# Side-chain substitutions at an antibody interface with Mytilus CLEC4E

Target, CLEC4E from Mytilus (possibly a single domain): MYFGIFVVLGLIESIRAPCPTTGWTHVGDSCYFFNWEKMAWSEAMEWCRSEGGYLAELNTKEENNKIQHLASIRHQEYYWLGARDEKTEGQWVWENSGTPVTFTDWWPGEPNIDDATIQDCLTLFSSLRFKWLDNDCQKLRRSICEIKLSH

Starting antibody Fv: VH: EVQLVESGGGLVQPGGSLRLSCAASGFTFSSALMNWVRQAPGKGLEWVSYIGTAFDRTYYADSVKGRFTISRDNAKNSLYLQMNSLRAEDTAVYYCARRAIITPGGYEVLLLLYWGQGTLVTVSS VL: DIVMTQSPLSLPVTPGEPASISCRSSQSPGKKPEIIDVDWYLQKPGQSPQLLIYLTSNRLSGVPDRFSGSGSGTDFTLKISRVEAEDVGVYYCMQDVDLITFGQGTRLEIK

Predicted complex (target, then binder):
């Protein structure tokens, strides 16, 4: 973050758009927001969309570690992330990008496949060293929103 | 300096209706997460309803679903509970309660921290 | 729903003696266990509930250090190392991992 919200005339090429509002944290090529309001997964996605984003998609170890650090200062909670288990195909998919989840950070024994729920949604939980768990999508959880910045 | 003041309680017959209000001051109401919690005479606390901020998301205890409606008016710093089809078991003191963030040691924690003094609702013939 | 069960429901204590209140959670059979923390409230006679302990073991600022909380899994405990007359009231455990639920309350009395 630098001086001046914009440069008058012709010198804009070095300045990225800032994160959209107070409360968003700039990490790498994205902005992240930790939403304290507990919602079901679909409501949390809708909330993120209303802010111009989506539930966070953690595609690399580096990105995952930075988000876990930010979650750690917010104390013990579950946070929705942007993936669901498509039980018809048995694969986890990032909802916003539509891509298969390939990088994972599951807590040992997760995802729990003996759950009676047809669809499960991805959470990050601070007390398990911020590892990934599957949860019933109708549970009320906090959430992490992401907005990807353009060049 | 945070204040929550409930009003609108009273005596009502079964099947009747009542609207509770909670006047809020000392904080930014529009960003606050608000709850109703009730306590029947001589009994414990029972969560009743919750209203969020961004989409005015509402949630209800099973015992009141379909009969009670929580709402907020951010211009008036007021929380409401519309109670319809009242039953004897709805007799209780109704508390307005606010979640608040505190930052002990730099960690953010969301707590059901501030409670009003309550307003009594009595449902009897 | 997560059910919170307190014991004892009534707790007479001699002033200056310790007190211990238990809170146990139950989970729906056949579902993944919820990992929870509990908050502890005191409701003094004629007053609104006031928060004492949050996230199982953390005292709210201004709460005397004779109060402590502990627990994990399904079993949680509030302890008062030396009960004073001002500690009289009803103690509630609460969880809010999903929808809020309270224990039934423990009435602490001086005998």
């Amino acid at each position: 973050m630098y001086f001046g919200i914009f440069v008058v005339l012709g010198l804009i090429e070095s300045i990225r758009a800032p994160c959209p509002t107070t409360g968003w944290t700039h990490v790498g090529d994205s902005c992240y927001f930790f939403n304290w309001e507990k919602m079901a997964w679909s409501e949390a996605m809708e909330w993120c969309r209303s802010e111009g984003g989506y539930l966070a998609e953690l595609n690399t170890k580096e990105e995952n570690n930075k988000i876990q650090h930010l979650a750690s200062i917010r104390h013990q909670e579950y946070y929705w992330l942007g993936a669901r288990d498509e039980k018809t195909e048995g694969q986890w998919v990032w909802e916003n990008s539509g891509t298969p989840v390939t990088f994972t950070d599951w807590w040992p024994g997760e995802p729990n496949i003996d759950d009676a729920t047809i669809q499960d949604c991805l959470t990050l939980f601070s007390s398990l060293r911020f590892k990934w768990l599957d949860n019933d999508c109708q549970k009320l959880r906090r959430s992490i929103c992401e907005i990807k910045l353009s060049h | 300096e945070v204040q929550l003041v409930e009003s609108g309680g009273g005596l009502v017959q079964p099947g009747g209706s009542l609207r509770l209000s909670c006047a809020a001051s000392g904080f930014t109401f529009s960003s606050a997460l608000m709850n109703w919690v009730r306590q029947a005479p001589g009994k414990g606390l029972e969560w009743v309803s919750y209203i969020g901020t961004a989409f005015d998301r509402t949630y209800y205890a099973d015992s009141v679903k379909g009969r009670f409606t929580i709402s907020r008016d951010n211009a008036k710093n007021s929380l409401y509970l519309q109670m319809n089809s009242l039953r004897a078991e709805d007799t209780a003191v109704y508390y307005c309660a606010r979640r608040a963030i505190i930052t002990p040691g730099g960690y953010e924690v969301l707590l059901l921290l501030y409670w009003g003094q309550g307003t009594l609702v009595t449902v009897s013939s | 729903d997560i059910v919170m069960t307190q014991s004892p429901l009534s707790l007479p204590v001699t002033p200056g003696e310790p007190a211990s209140i238990s809170c146990r959670s139950s989970q729906s059979p056949g579902k993944k266990p919820e990992i929870i923390d509990v908050d502890w409230y005191l409701q003094k006679p004629g007053q609104s509930p006031q928060l004492l302990i949050y996230l199982t073991s953390n005292r709210l600022s201004g709460v005397p250090d004779r109060f402590s909380g502990s627990g994990s899994g399904t079993d949680f405990t509030l302890k008062i190392s030396r009960v004073e007359a001002e500690d009289v009231g009803v103690y509630y455990c609460m969880q809010d991992v999903d929808l809020i639920t309270f224990g039934q309350g423990t009435r602490l009395e001086i005998k």

The site spanned target Trp36 to Ser50, Ser72 to Tyr78, and a patch including Glu110, Phe125 and Asp134 to Arg142. Residues were numbered sequentially along each chain. All structures and binding effects reported here were computed, and none was measured. Each candidate was derived from and compared with the reference, the best design up to that point.

## CDR-H3 and the light-chain contacts

The first candidate combined heavy-chain Glu108→Trp with light-chain Lys32→Tyr, and its predicted affinity came out behind that of the reference. Glu108 had formed a salt bridge with target Arg74, and Lys32 with target Glu110 and Asp134. Neutral aromatic rings could not preserve these pairings, but the candidate gave no reliable pose, and neither substitution could be blamed individually.

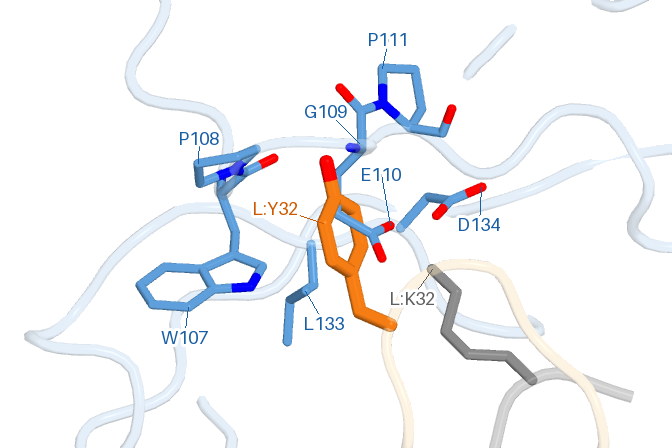
Light-chain Lys32→Tyr, overlaid on the reference pose near target Glu110 and Asp134, with the old side chain gray, the new one orange and target residues blue. These views use one predicted model apiece and draw its polar contacts as dashes; only those that persist from model to model count as bonds in the text.

With light-chain Val97→Tyr, the computed affinity was far lower than that of the reference. Valine had rested against target Tyr78 while its backbone hydrogen-bonded to target Arg141. The variant could not be placed with confidence, possibly because the ring exceeded the available space.

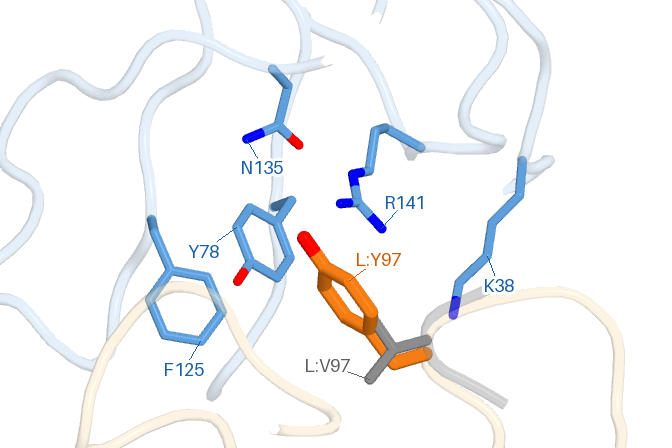
Light-chain Val97→Tyr, overlaid on the reference pose near target Tyr78 and Arg141.

## The heavy-chain loops

The heavy-chain Gly52→Trp candidate was set against the reference, and its predicted binding was inferior. This CDR-H2 glycine had only grazed target Glu37, but its neighbour Thr53 hydrogen-bonded to that residue. No dependable pose emerged, and the bulky indole may have disturbed this close approach.

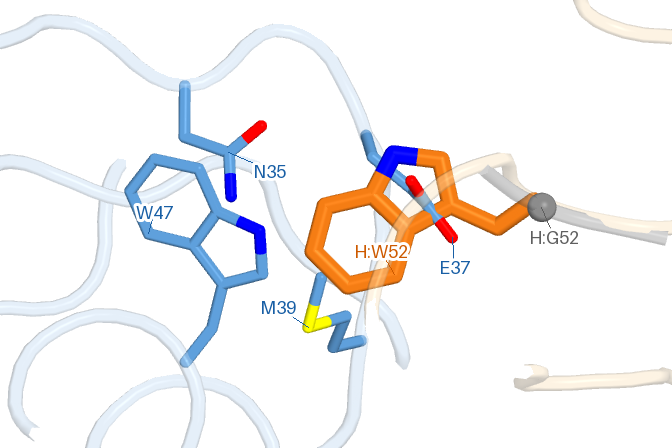
Heavy-chain Gly52→Trp, overlaid on the reference pose near target Glu37, Met39 and Trp47.

Heavy-chain Tyr107→Trp together with Glu108→Leu appeared to leave modelled binding about the same. Tyrosine had lain against target Ser72, Ile73 and His75, whereas tryptophan merely brushed Ser72, Ile73 and Arg74. Leucine retained contact with target Trp36 but lost the Arg74 salt bridge and a backbone hydrogen bond to target Ile73. Those bonds therefore seemed dispensable in this combination, which was not retained.

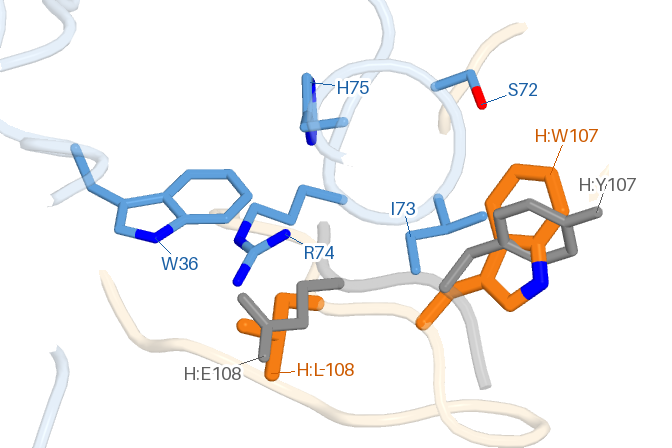
Heavy-chain Tyr107→Trp and Glu108→Leu beside target Trp36 and Ser72 to His75.

Following heavy-chain Arg57→Ser, the complex showed greatly impaired binding in the prediction. Arginine had lain along target Glu43 and formed a salt bridge with target Glu46. Serine offered neither the reach nor the charge for this acidic helix, a plausible reason why no convincing pose was found.

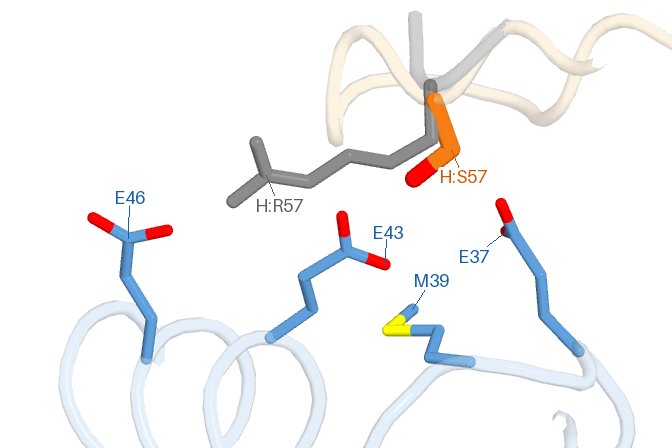
Heavy-chain Arg57→Ser, overlaid on the reference pose near target Glu43 and Glu46.

In comparison with the reference, the binder carrying heavy-chain Gly52→Pro showed a large predicted loss of affinity. The glancing contact with target Glu37 gave way to an unresolved pose. Since proline restricts the backbone and tryptophan adds bulk, the two results suggested a need for glycine's small size or conformational freedom.

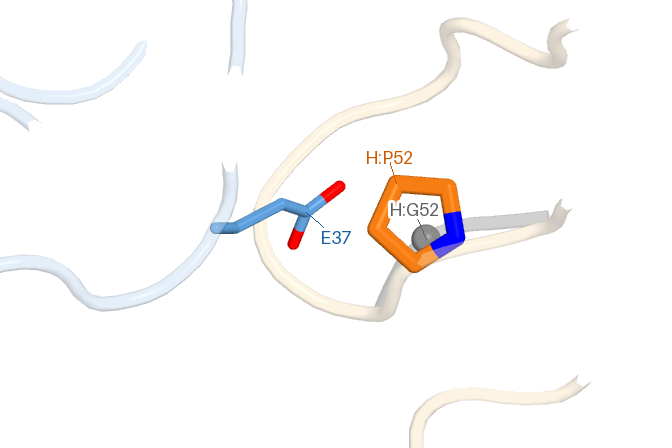
Heavy-chain Gly52→Pro, overlaid on the reference pose near target Glu37.

The computed affinity of the heavy-chain Leu33→Phe candidate came out ahead, and it became the reference. In CDR-H1, leucine had packed against target Glu37 alone, whereas phenylalanine also reached target Trp36. The added aromatic contact probably accounted for the gain, although light-chain Lys32 ceased to pack against target Asn112.

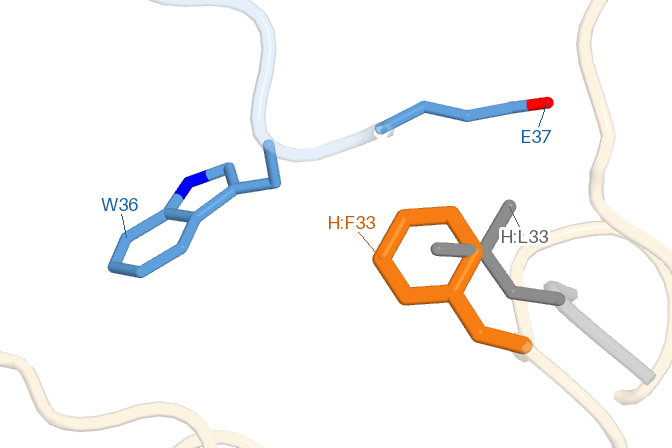
Heavy-chain Leu33→Phe beside target Trp36 and Glu37.

With heavy-chain Tyr107→Lys, predicted affinity was essentially that of the reference, which was kept. Tyrosine had contacted target Ile73 and His75, and lysine held only Ile73, presumably through its aliphatic stem. An aromatic ring thus seemed unnecessary here.

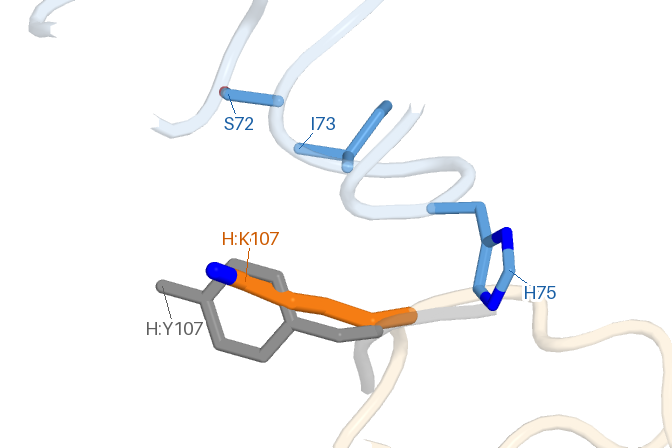
Heavy-chain Tyr107→Lys beside target Ser72, Ile73 and His75.

## The light-chain loops

A candidate pairing light-chain Gly30→Trp with Ile35→Trp was indistinguishable from the reference in modelled binding and was set aside. Gly30 had scarcely reached target Asp114, and its replacement found no stable partner. Trp35 reproduced the isoleucine's backbone hydrogen bond to target Tyr78 and its packing against target Phe125 and Leu128, so the extra surface recruited no new residue.

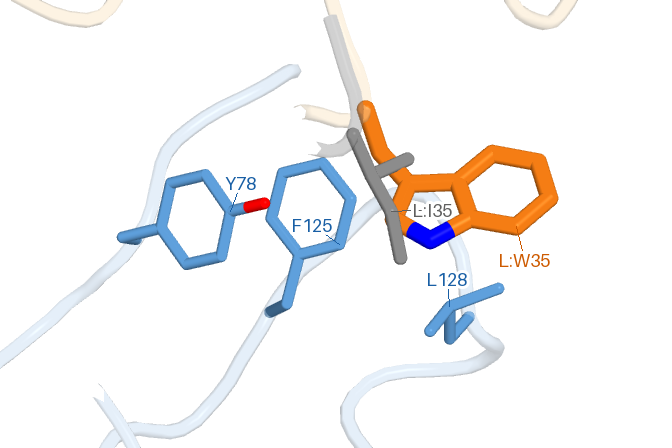
Light-chain Ile35→Trp beside target Tyr78, Phe125 and Leu128.

Light-chain Lys31→Tyr with Val97→Leu was predicted to impair binding severely. In the reference, Lys31 made only marginal contact with target Asp114, and Val97 packed against target Tyr78. The candidate had no trustworthy pose. Crowding at position 97 would agree with the earlier tyrosine result, but an effect of replacing Lys31 could not be excluded.

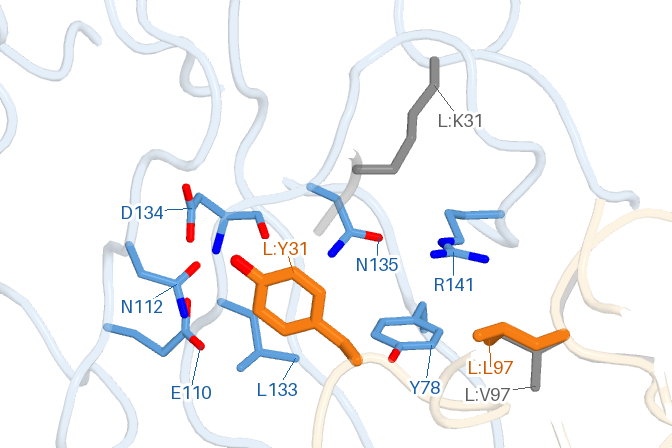
Light-chain Lys31→Tyr and Val97→Leu, overlaid on the reference pose near target Tyr78, Glu110, Asp134 and Arg141.

Following light-chain Ile35→Phe, computed binding was practically unchanged, as was the reference. Phenylalanine kept the backbone hydrogen bond to target Tyr78 and the contacts with target Phe125 and Leu128. This hydrophobic patch apparently accepted several nonpolar shapes without rewarding greater size.

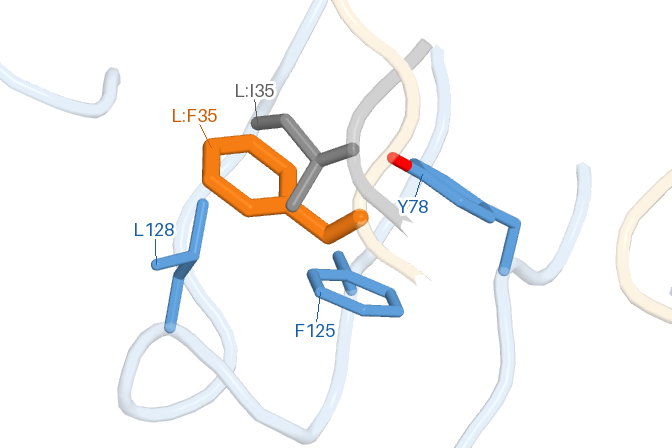
Light-chain Ile35→Phe beside target Tyr78, Phe125 and Leu128.

## Around the target's Trp36 and Lys139 loops

Relative to the reference, the binder carrying heavy-chain Phe55→Tyr and Leu110→Phe showed a predicted loss of affinity. Phe110 contacted target Trp36 and Arg142 as leucine had, but the more polar Tyr55 lost the packing against target Trp47. Heavy-chain Thr53 and Ala54 also lost hydrogen bonds to target Glu37, Arg57 lost a salt bridge to target Glu43, and heavy-chain Arg99 approached the like-charged target Arg142. CDR-H2 thus seemed to loosen, although either substitution could have been responsible.

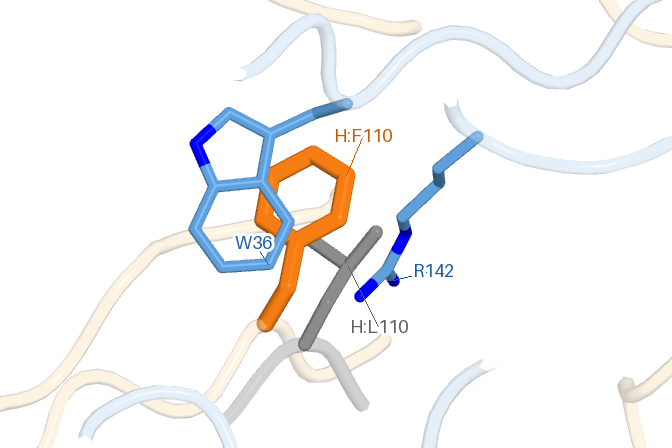
Heavy-chain Leu110→Phe beside target Trp36 and Arg142.

With light-chain Asp37→Gln and Asp98→Glu, predicted affinity came out far ahead, and this candidate became the reference. Asp37 had lacked a steady partner, whereas glutamine, which can donate as well as accept hydrogen bonds, bonded to target Gln76. Glu98, one methylene longer than aspartate, kept the salt bridge to target Lys139, added packing against Lys139 and Leu140, and hydrogen-bonded to the Leu140 backbone. Some contacts elsewhere lapsed, including that of light-chain Val97 with target Tyr78. Longer reach plausibly helped at both positions, but their contributions were not separated.

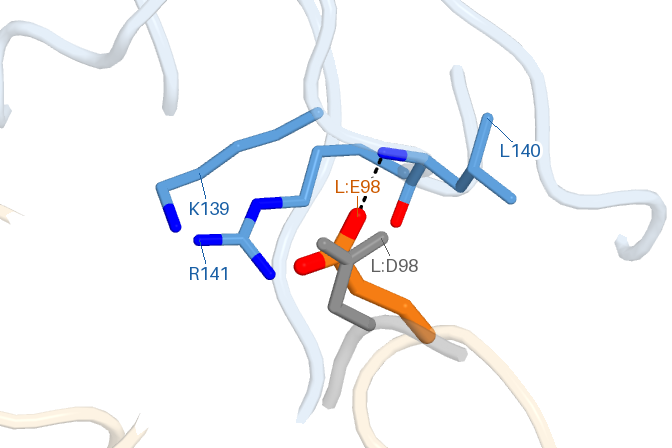
Light-chain Asp98→Glu beside target Lys139, Leu140 and Arg141.

With heavy-chain Arg99→Glu, the modelled affinity was higher than that of the reference, and the substitution was retained. Neither side chain made a steady target contact, so direct interactions did not explain the gain, although light-chain Val97 regained its packing against target Tyr78. Charge reversal may have eased longer-range repulsion from target Arg142.

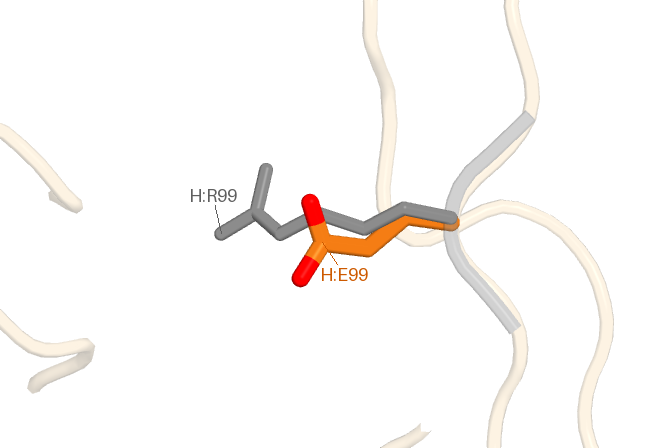
Heavy-chain Arg99→Glu, with no target residue close enough to be drawn.

## Requirements of the site

The best design carried heavy-chain Leu33→Phe and Arg99→Glu with light-chain Asp37→Gln and Asp98→Glu. It had a confidently modelled interface and was predicted to bind far better than the starting antibody.

Final sequence: VH: EVQLVESGGGLVQPGGSLRLSCAASGFTFSSAFMNWVRQAPGKGLEWVSYIGTAFDRTYYADSVKGRFTISRDNAKNSLYLQMNSLRAEDTAVYYCAREAIITPGGYEVLLLLYWGQGTLVTVSS VL: DIVMTQSPLSLPVTPGEPASISCRSSQSPGKKPEIIQVDWYLQKPGQSPQLLIYLTSNRLSGVPDRFSGSGSGTDFTLKISRVEAEDVGVYYCMQDVELITFGQGTRLEIK

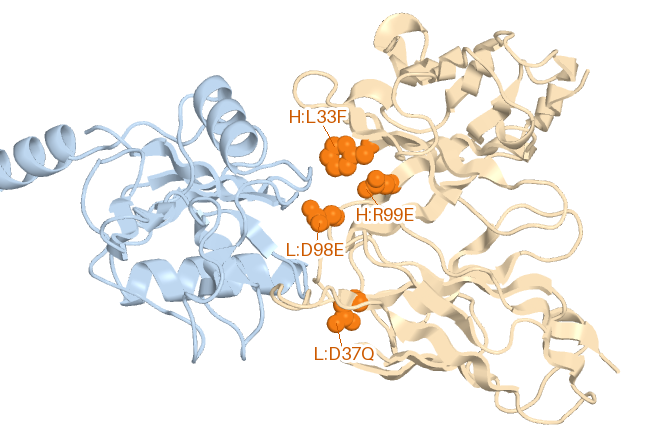
The final complex, with the target pale blue, the binder pale orange and side chains that differ from the start shown as orange spheres.

In the heavy chain, the predictions favored phenylalanine at 33 against target Trp36 and Glu37, glycine at 52, arginine at 57 facing the acidic helix, and glutamate over arginine at 99. In the light chain, they favored a compact valine at 97 beside target Tyr78, and the pairing of Gln37 and Glu98 to reach target Gln76, Lys139 and Leu140. Less direct evidence supported keeping light-chain Lys32 against target Glu110 and Asp134, and heavy-chain Phe55 against target Trp47.

Heavy-chain 107 tolerated varied chemistry and light-chain 35 accepted larger hydrophobic residues, both without predicted benefit. The changes to avoid, by these predictions, were bulk or rigidity at heavy-chain 52, a short neutral side chain at heavy-chain 57, and enlargement of light-chain 97.